Q: What are the two sequences?

A: The target is a bacterial DUF4406 domain-containing protein, or possibly one domain of it: MLESEVVLKVYIIGPVTGCKDRNLGAFCDAAYRLAEAGYEPVIPHSVVPEDAGWPRALLASVHRMLECDGVAMLPGWEHSQGACVERGVCLDIGLPPIKTVEEWIECSR

The starting design is an 86-residue minibinder: SYKEQVKAENKRAMKMIEKIMALAQAAMKKKEETEEEAAEKGLTEEELEERLQPIKRTIRRRMIRKARKELGLPVDDEDAEEEEEQ

Predicted structure:
């Protein structure tokens, strides 16, 4: 029986504002690990315009996150108000499923 | 301070997000009612999740559509399809 192969998009949330280089290294490392596990990673740096202004940047992030199939939390998310908002939306709605990066990798096995 | 500026801006963004969530209020209420009915009927977690999935997709689609409108992006007719499921 033929089954459709769908690569799940996983949006990565975590601290950006106030971090050196907008924490790009941590996001890219998590993205690489998720890609190795067979997911299509999405980071806010590639999809949220820097010139959007802060309230609209968070709205744009929530929008792109909601279009993904899953959400992965970086270490340190609990200290980022933006990441906490994004996590709260996932929990309130119940979609997309939200896990740590490690939990996503374990689920891919 | 920079941290205080970020907190103030996040509060404004939360209000915008809450407005978007309010437009999905009927579907969120239906989600809560379905969870309560499942508890009363003793449904398994798997049975509950099957019933919740279309409701969760409705909430997600309505929020996406409204977010796109607020951001000035194109919108789809997917909300009309999900409204038919009500």
């Amino acid at each position: 029986m033929l089954e459709s192969e769908v690569v799940l998009k996983v949006y990565i949330i975590g601290p950006v504002t106030g971090c050196k280089d907008r924490n790009l290294g941590a996001f890219c490392d998590a993205a690489y690990r998720l890609a190795e596990a067979g997911y299509e990673p999405v980071i806010p740096h590639s999809v949220v315009p820097e010139d959007a202004g802060w309230p609209r940047a968070l709205l744009a992030s929530v929008h792109r996150m909601l279009e993904c199939d899953g959400v992965a939390m970086l270490p340190g998310w609990e200290h980022s108000q933006g990441a906490c908002v994004e996590r709260g939306v996932c929990l309130d709605i119940g979609l997309p499923p939200i896990k740590t990066v490690e939990e996503w990798i374990e689920c891919s096995r | 301070s920079y941290k205080e500026q970020v907190k103030a801006e996040n509060k404004r963004a939360m209000k915008m997000i809450e407005k978007i969530m309010a437009l999905a209020q009927a579907a969120m209420k239906k989600k809560e009612e379905t969870e309560e009915e499942a508890a009363e009927k003793g449904l398994t977690e798997e049975e509950l999740e099957e019933r919740l999935q279309p409701i969760k997709r409705t909430i997600r689609r309505r929020m996406i559509r409204k977010a796109r409108k607020e951001l000035g992006l194109p919108v789809d007719d997917e909300d009309a399809e999900e409204e038919e499921e009500q």

Q: Where do they meet?

A: Two binder helices lie against a largely helical target surface. The first reaches the target's Trp54, Pro55, Leu58, Leu59, Val85 and Asp92, while the second covers its Arg56, Leu59, His63, Leu66, Glu67 and Ile93. All structures and binding effects here come from computation, not measurement.

Q: Binder Glu9, in the first helix, rests against target Trp54. How is binding affected by Glu9→Ile?

A: Negatively, in the prediction. Isoleucine keeps Trp54 and adds the target's Gln81 and Val85, so extra contact alone does not make a better design.

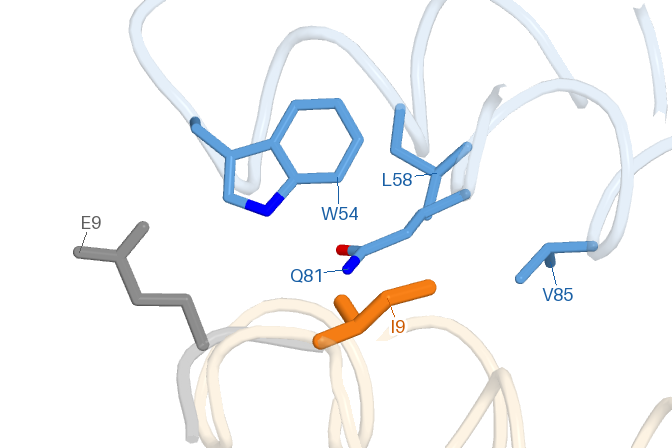
Glu9→Ile near target Trp54, Gln81 and Val85, with the old binder overlaid on the new pose, the old side chain gray, the new orange and target residues blue. Throughout, dashed lines are the polar contacts of just the one model drawn; the text follows the consensus of the predictions, so the two can differ.

Q: Any binding benefit from Glu9→Gln, at that same spot beside Trp54?

A: None, it's a predicted liability. Glutamine still touches Trp54. Both replacements remove a negative charge, which may be what matters, though the contacts don't show why.

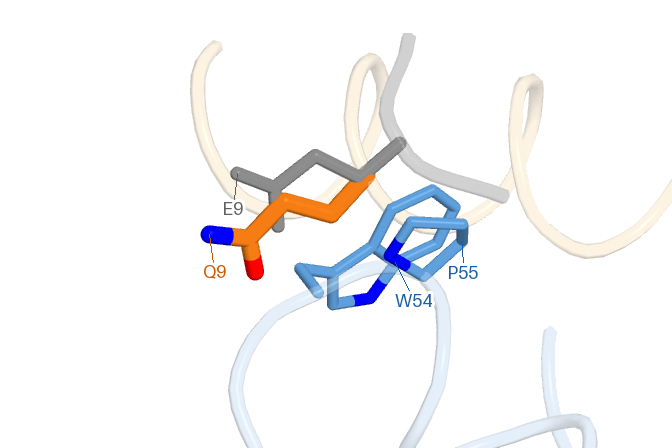
Glu9→Gln with target Trp54 and Pro55.

Q: Binder Arg12 grazes target Pro55. Leu71, in the second helix, nestles against target Leu59, Ala60 and His63 and makes a backbone hydrogen bond with Arg56. Is Arg12→Lys/Leu71→Val a good idea or a bad one?

A: A bad one: predicted binding drops sharply, and the binder cannot be placed reliably. Valine may be too short to fill leucine's place, but the two swaps aren't separated.

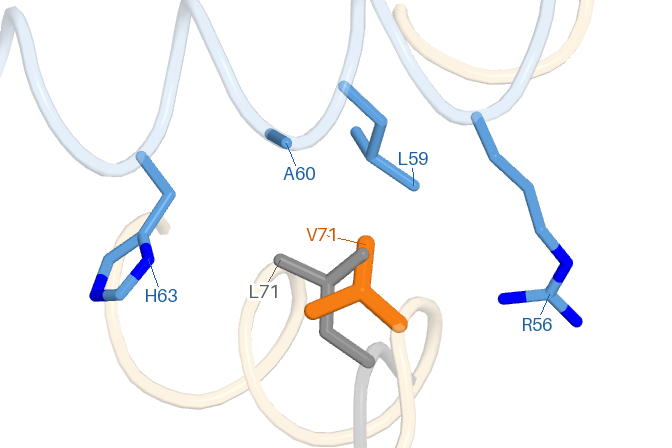
Leu71→Val with target Arg56, Leu59, Ala60 and His63.

Q: Binder Lys56 lies against the target's loop residues Gly94 and Leu95. Can Lys56→Arg/Leu71→Val be regarded as beneficial?

A: No, it is predicted to be very detrimental, again with an uncertain placement. Suspicion falls on the shared valine, although it is never tried alone.

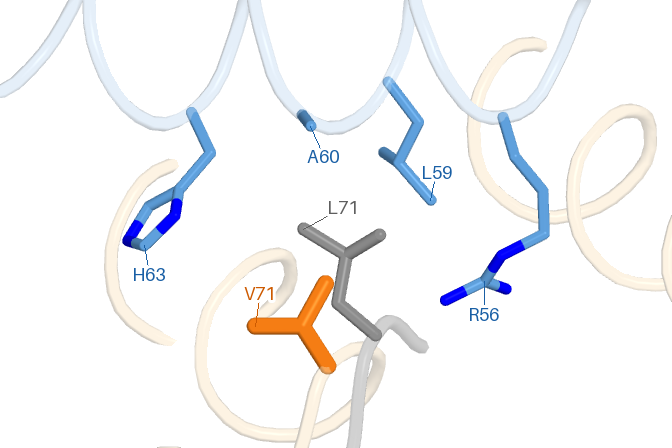
Leu71→Val beside target Arg56, Leu59, Ala60 and His63.

Q: Binder Arg60, in the second helix, touches target Leu66. Would Arg60→Trp be a gain or a loss?

A: A predicted loss, with no dependable structure to inspect. A rigid, bulky ring may fit poorly where a flexible, positively charged chain sat.

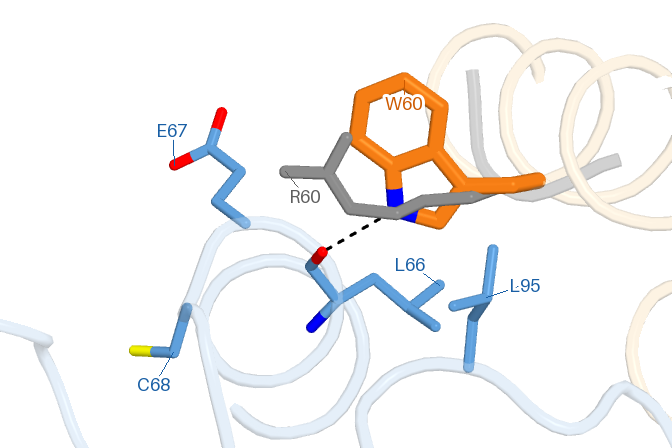
Arg60→Trp with target Leu66, Glu67, Cys68 and Leu95.

Q: One helical turn along, binder Ile64 contacts target Leu66 and Glu67. Weaker or stronger with Ile64→Val?

A: Weaker, as modelled. Valine keeps both neighbors, and binder Leu71 gains side-chain contact with target Arg56, but the first helix loses its Glu9 contact with Trp54 and its Ala13 contact with Leu58. The smaller side chain may subtly change how the binder sits.

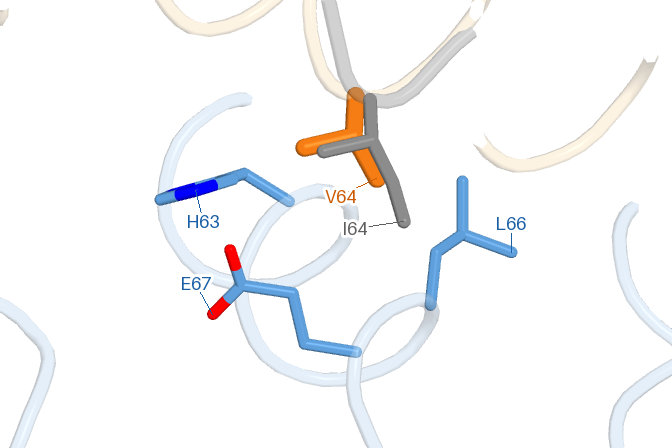
Ile64→Val with target His63, Leu66 and Glu67.

Q: How is binding affected by Leu71→Met alone, in the niche formed by target Leu59, Ala60 and His63?

A: Very negatively, the prediction says, and no trustworthy pose emerges. Methionine is hydrophobic too, so this spot probably needs leucine's particular branched shape.

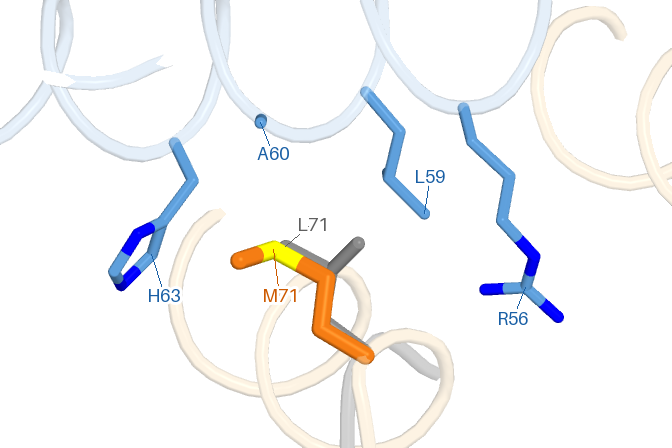
Leu71→Met with target Arg56, Leu59, Ala60 and His63.

Q: Binder Arg68 hydrogen-bonds to target His63 and forms a salt bridge with Glu67. Any benefit from Arg68→Lys/Leu71→Ile, which also alters that neighboring niche?

A: None. It's a major predicted liability, and the docking is uncertain. Lysine may struggle to serve both of arginine's partners, and isoleucine branches closer to the backbone than leucine. Either could be responsible.

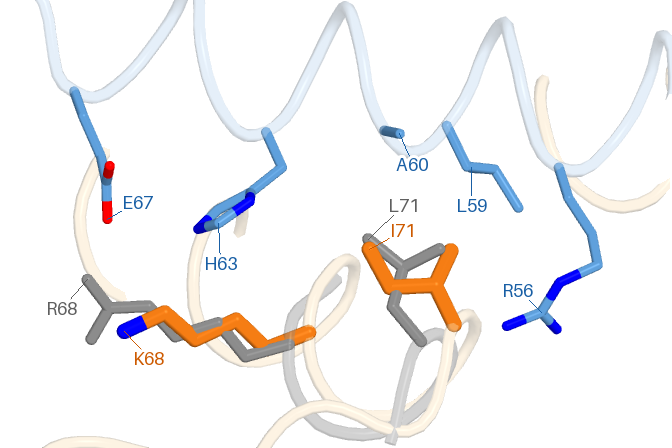
Arg68→Lys/Leu71→Ile with target Arg56, Leu59, His63 and Glu67.

Q: Binder Ala13 sits against target Pro55 and Leu58, and Ile64 against Leu66 and Glu67. Good idea or bad: Ala13→Tyr/Ile64→Phe?

A: Bad; computed binding falls steeply and the arrangement is unresolved. Aromatic rings at these close contacts could hold the helices off the target, though neither is tested singly.

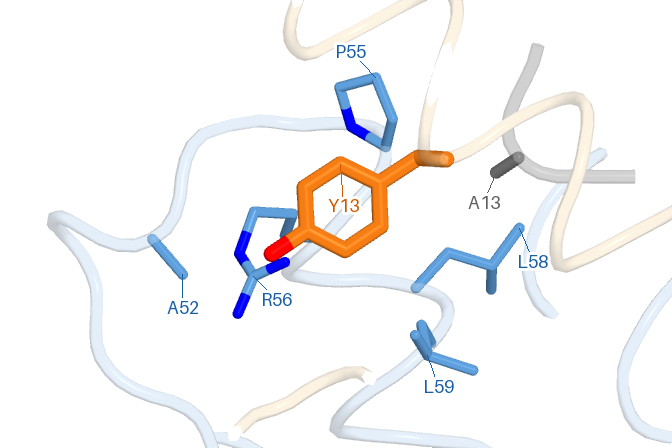
Ala13→Tyr near target Pro55, Arg56, Leu58 and Leu59, with the variant overlaid on the earlier design's pose.

Q: In the first helix, Val6 skims target Trp54 and Gln81, while Ile17 contacts Val62 and Val85. Can Val6→Glu/Ile17→Leu be regarded as beneficial?

A: Yes, the predicted benefit is large, and this becomes the current lead. The pose shifts: Leu17 meets target Pro55, Leu58 and Leu59, while Glu6 only brushes Asp51. Binder Asn10 and Met14 gain Pro55, and Ala13 trades Leu58 for Arg56. The contacts of Glu9 with Trp54 and Met14 with Val85 disappear. Leucine plausibly suits this hydrophobic patch, and both new residues favor helices more than the old ones, but the credit belongs to the pair.

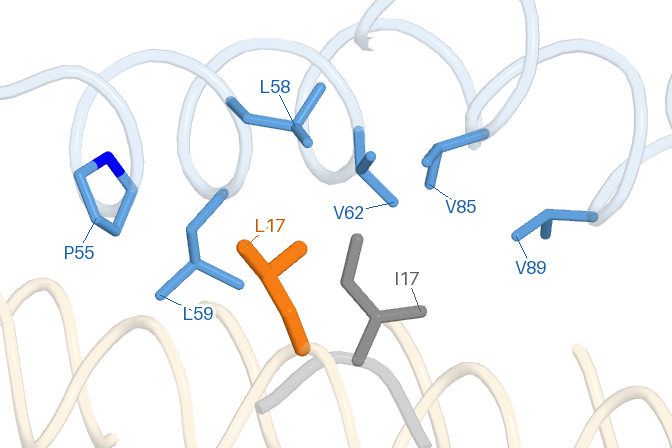
Ile17→Leu with target Pro55, Leu58, Leu59, Val62 and Val85.

Q: In the current lead, binder Asn10 leans on target Pro55. Would Asn10→Thr be a gain or a loss?

A: A loss, by the prediction. Threonine still touches Pro55, so the contacts don't explain it. Its branching next to the backbone may sit badly in the helix.

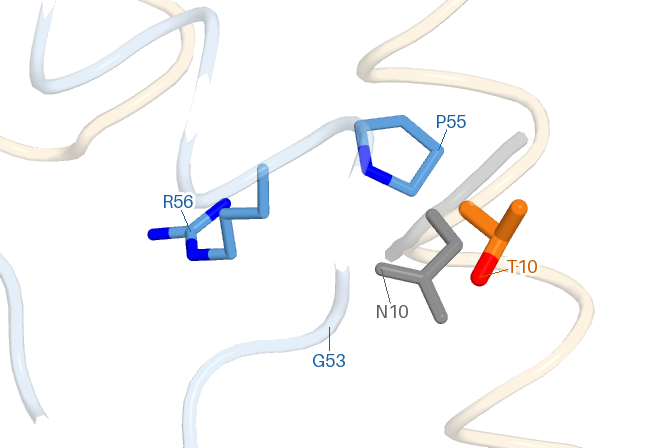
Asn10→Thr with target Gly53, Pro55 and Arg56.

Q: Binder Leu17 covers target Pro55, Leu58 and Leu59, and Ile59 lightly touches target Ile93. Weaker or stronger with Leu17→Gln/Ile59→Met?

A: Much weaker, as computed. Gln17 only grazes target Leu58 and Val85, and Met59 remains marginal at Ile93. Binder Ala13 loses Arg56, although Met28 gains a backbone-to-backbone hydrogen bond with Asp92. A polar group on the hydrophobic patch is the likelier cause, but it isn't isolated.

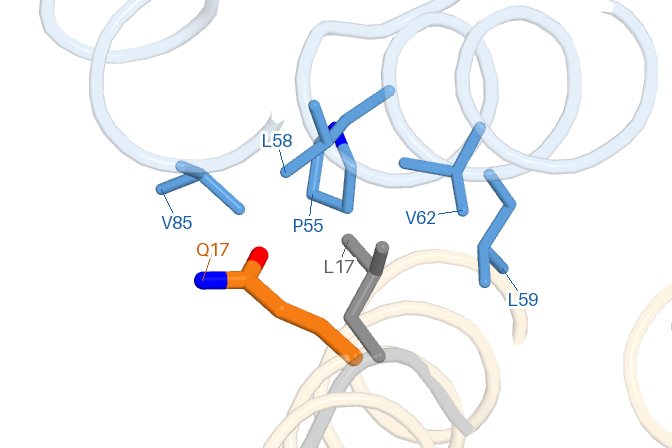
Leu17→Gln with target Pro55, Leu58, Leu59 and Val85.

Q: Binder Ala67 sits against target His63. How is binding affected by Ala67→Tyr?

A: Very negatively, in the model. Tyrosine contacts target Leu59, Ala60 and His63 and hydrogen-bonds to the Leu59 backbone. Binder Glu9 gains a salt bridge with Arg56, and Arg60 a hydrogen bond to the Glu67 backbone. But binder Met63, Glu70 and Leu71 lose their packing against Val89, Leu59 and Arg56, respectively. The ring seems to disturb a close fit that alanine allows.

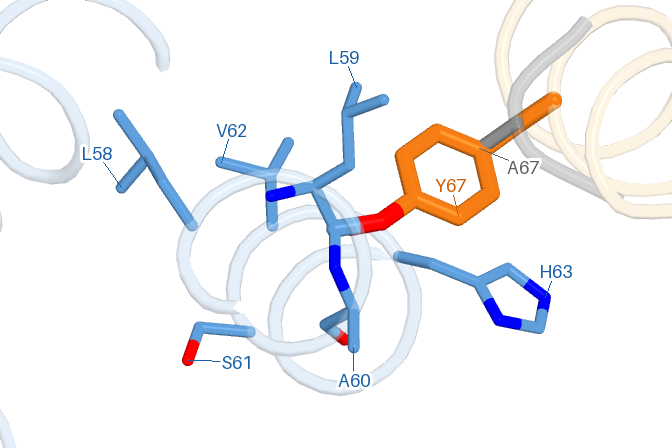
Ala67→Tyr with target Leu59, Ala60, Val62 and His63.

Q: Any benefit from Asn10→Ser, at the binder position touching target Pro55?

A: No predicted benefit, no harm, so the current lead stays. Serine makes only faint contact with Pro55, suggesting that this contact matters little and that threonine's trouble is its shape.

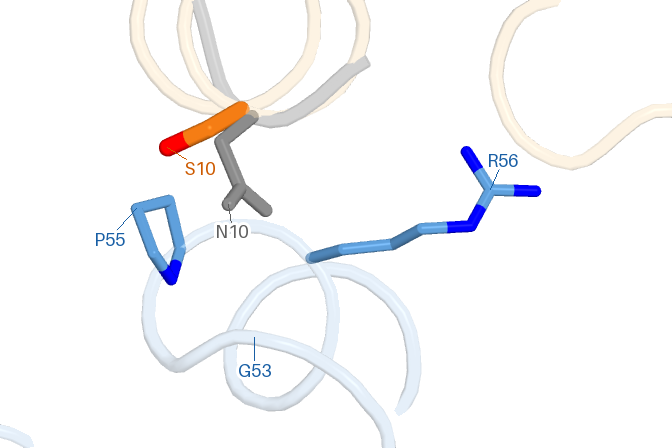
Asn10→Ser with target Gly53, Pro55 and Arg56.

Q: Further along the first helix, Met28 lies against target Asp92. Good idea or bad: Met28→Lys?

A: Good; predicted affinity rises, and this variant becomes the current lead. Lysine keeps the Asp92 contact, while binder Met63 loses Val89. A positive charge beside aspartate probably helps, though no salt bridge is modelled.

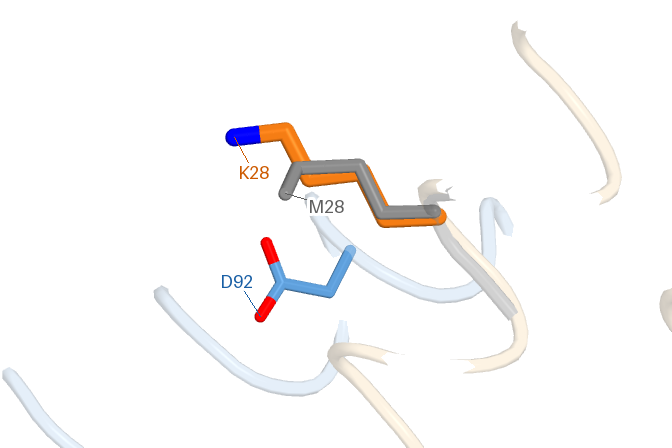
Met28→Lys with target Asp92.

Q: Binder Arg60 now hydrogen-bonds to the backbone of target Leu66 and touches Leu95. Can Arg60→Lys be regarded as beneficial?

A: No, it is predicted to be inconsequential and isn't kept. Lysine gives up the hydrogen bond but contacts target Leu66 and Ile93, and binder Met63 regains Val89. Either long, positive side chain appears to serve.

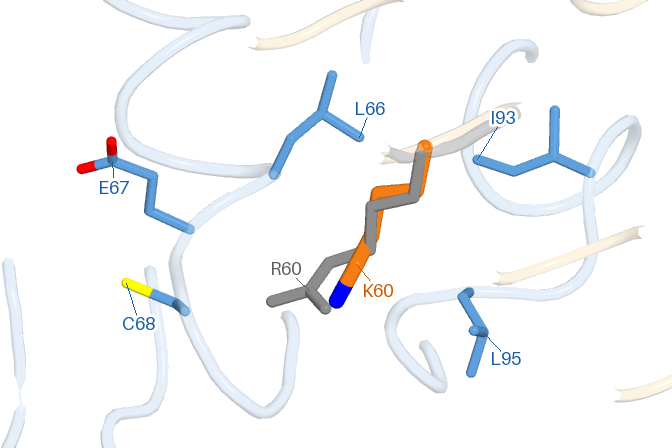
Arg60→Lys with target Leu66, Ile93 and Leu95.

Q: Binder Pro54, in the second helix, has no consistent target contact, while Arg60 meets Leu66 and Leu95. Would Pro54→Ala/Arg60→Lys be a gain or a loss?

A: Neither one, as predicted, so the current lead stands. Ala54 also makes no consistent contact, and Lys60 touches target Leu66. Any helix-forming advantage of alanine over proline doesn't show.

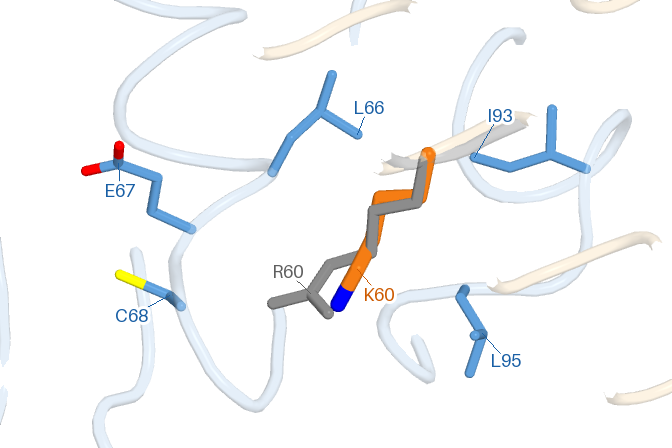
Arg60→Lys beside target Leu66, Glu67, Ile93 and Leu95.

Q: Which design comes out best overall?

A: The one carrying Val6→Glu/Ile17→Leu/Met28→Lys, with a confidently modelled interface and far better predicted binding than the start: SYKEQEKAENKRAMKMLEKIMALAQAAKKKKEETEEEAAEKGLTEEELEERLQPIKRTIRRRMIRKARKELGLPVDDEDAEEEEEQ

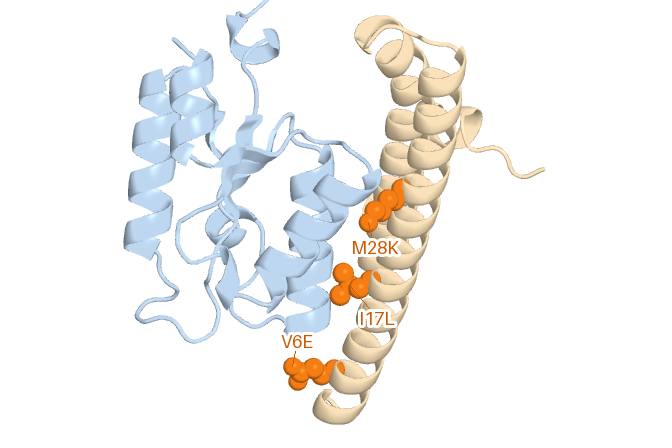
The final complex, with the target pale blue, the binder pale orange and side chains that differ from the start as orange spheres.

Q: So what does this target want from a binder?

A: The predictions favor well-fitted hydrophobic side chains at the center. Binder Leu17, introduced alongside Glu6, covers target Pro55, Leu58 and Leu59. Leu71 fits among target Arg56, Leu59, Ala60 and His63, and every variant replacing it fares far worse. Ile64 is preferred to valine against target Leu66 and Glu67. Position 67 does best kept small, and position 13 probably does too.

Around that center, they favor positive side chains near the target's acidic residues: Lys28 by Asp92, and probably Arg68 by Glu67 and His63. Binder Gln25 and Lys31 also hydrogen-bond around target Asp92, though neither is varied. Position 60 accepts arginine or lysine, and position 10 asparagine or serine.

They argue against aromatic bulk at 60 and 67, threonine at 10, probably a polar residue at 17 and, at least in the starting pose, removing Glu9's charge. Added contacts are worth little if they unsettle the existing fit.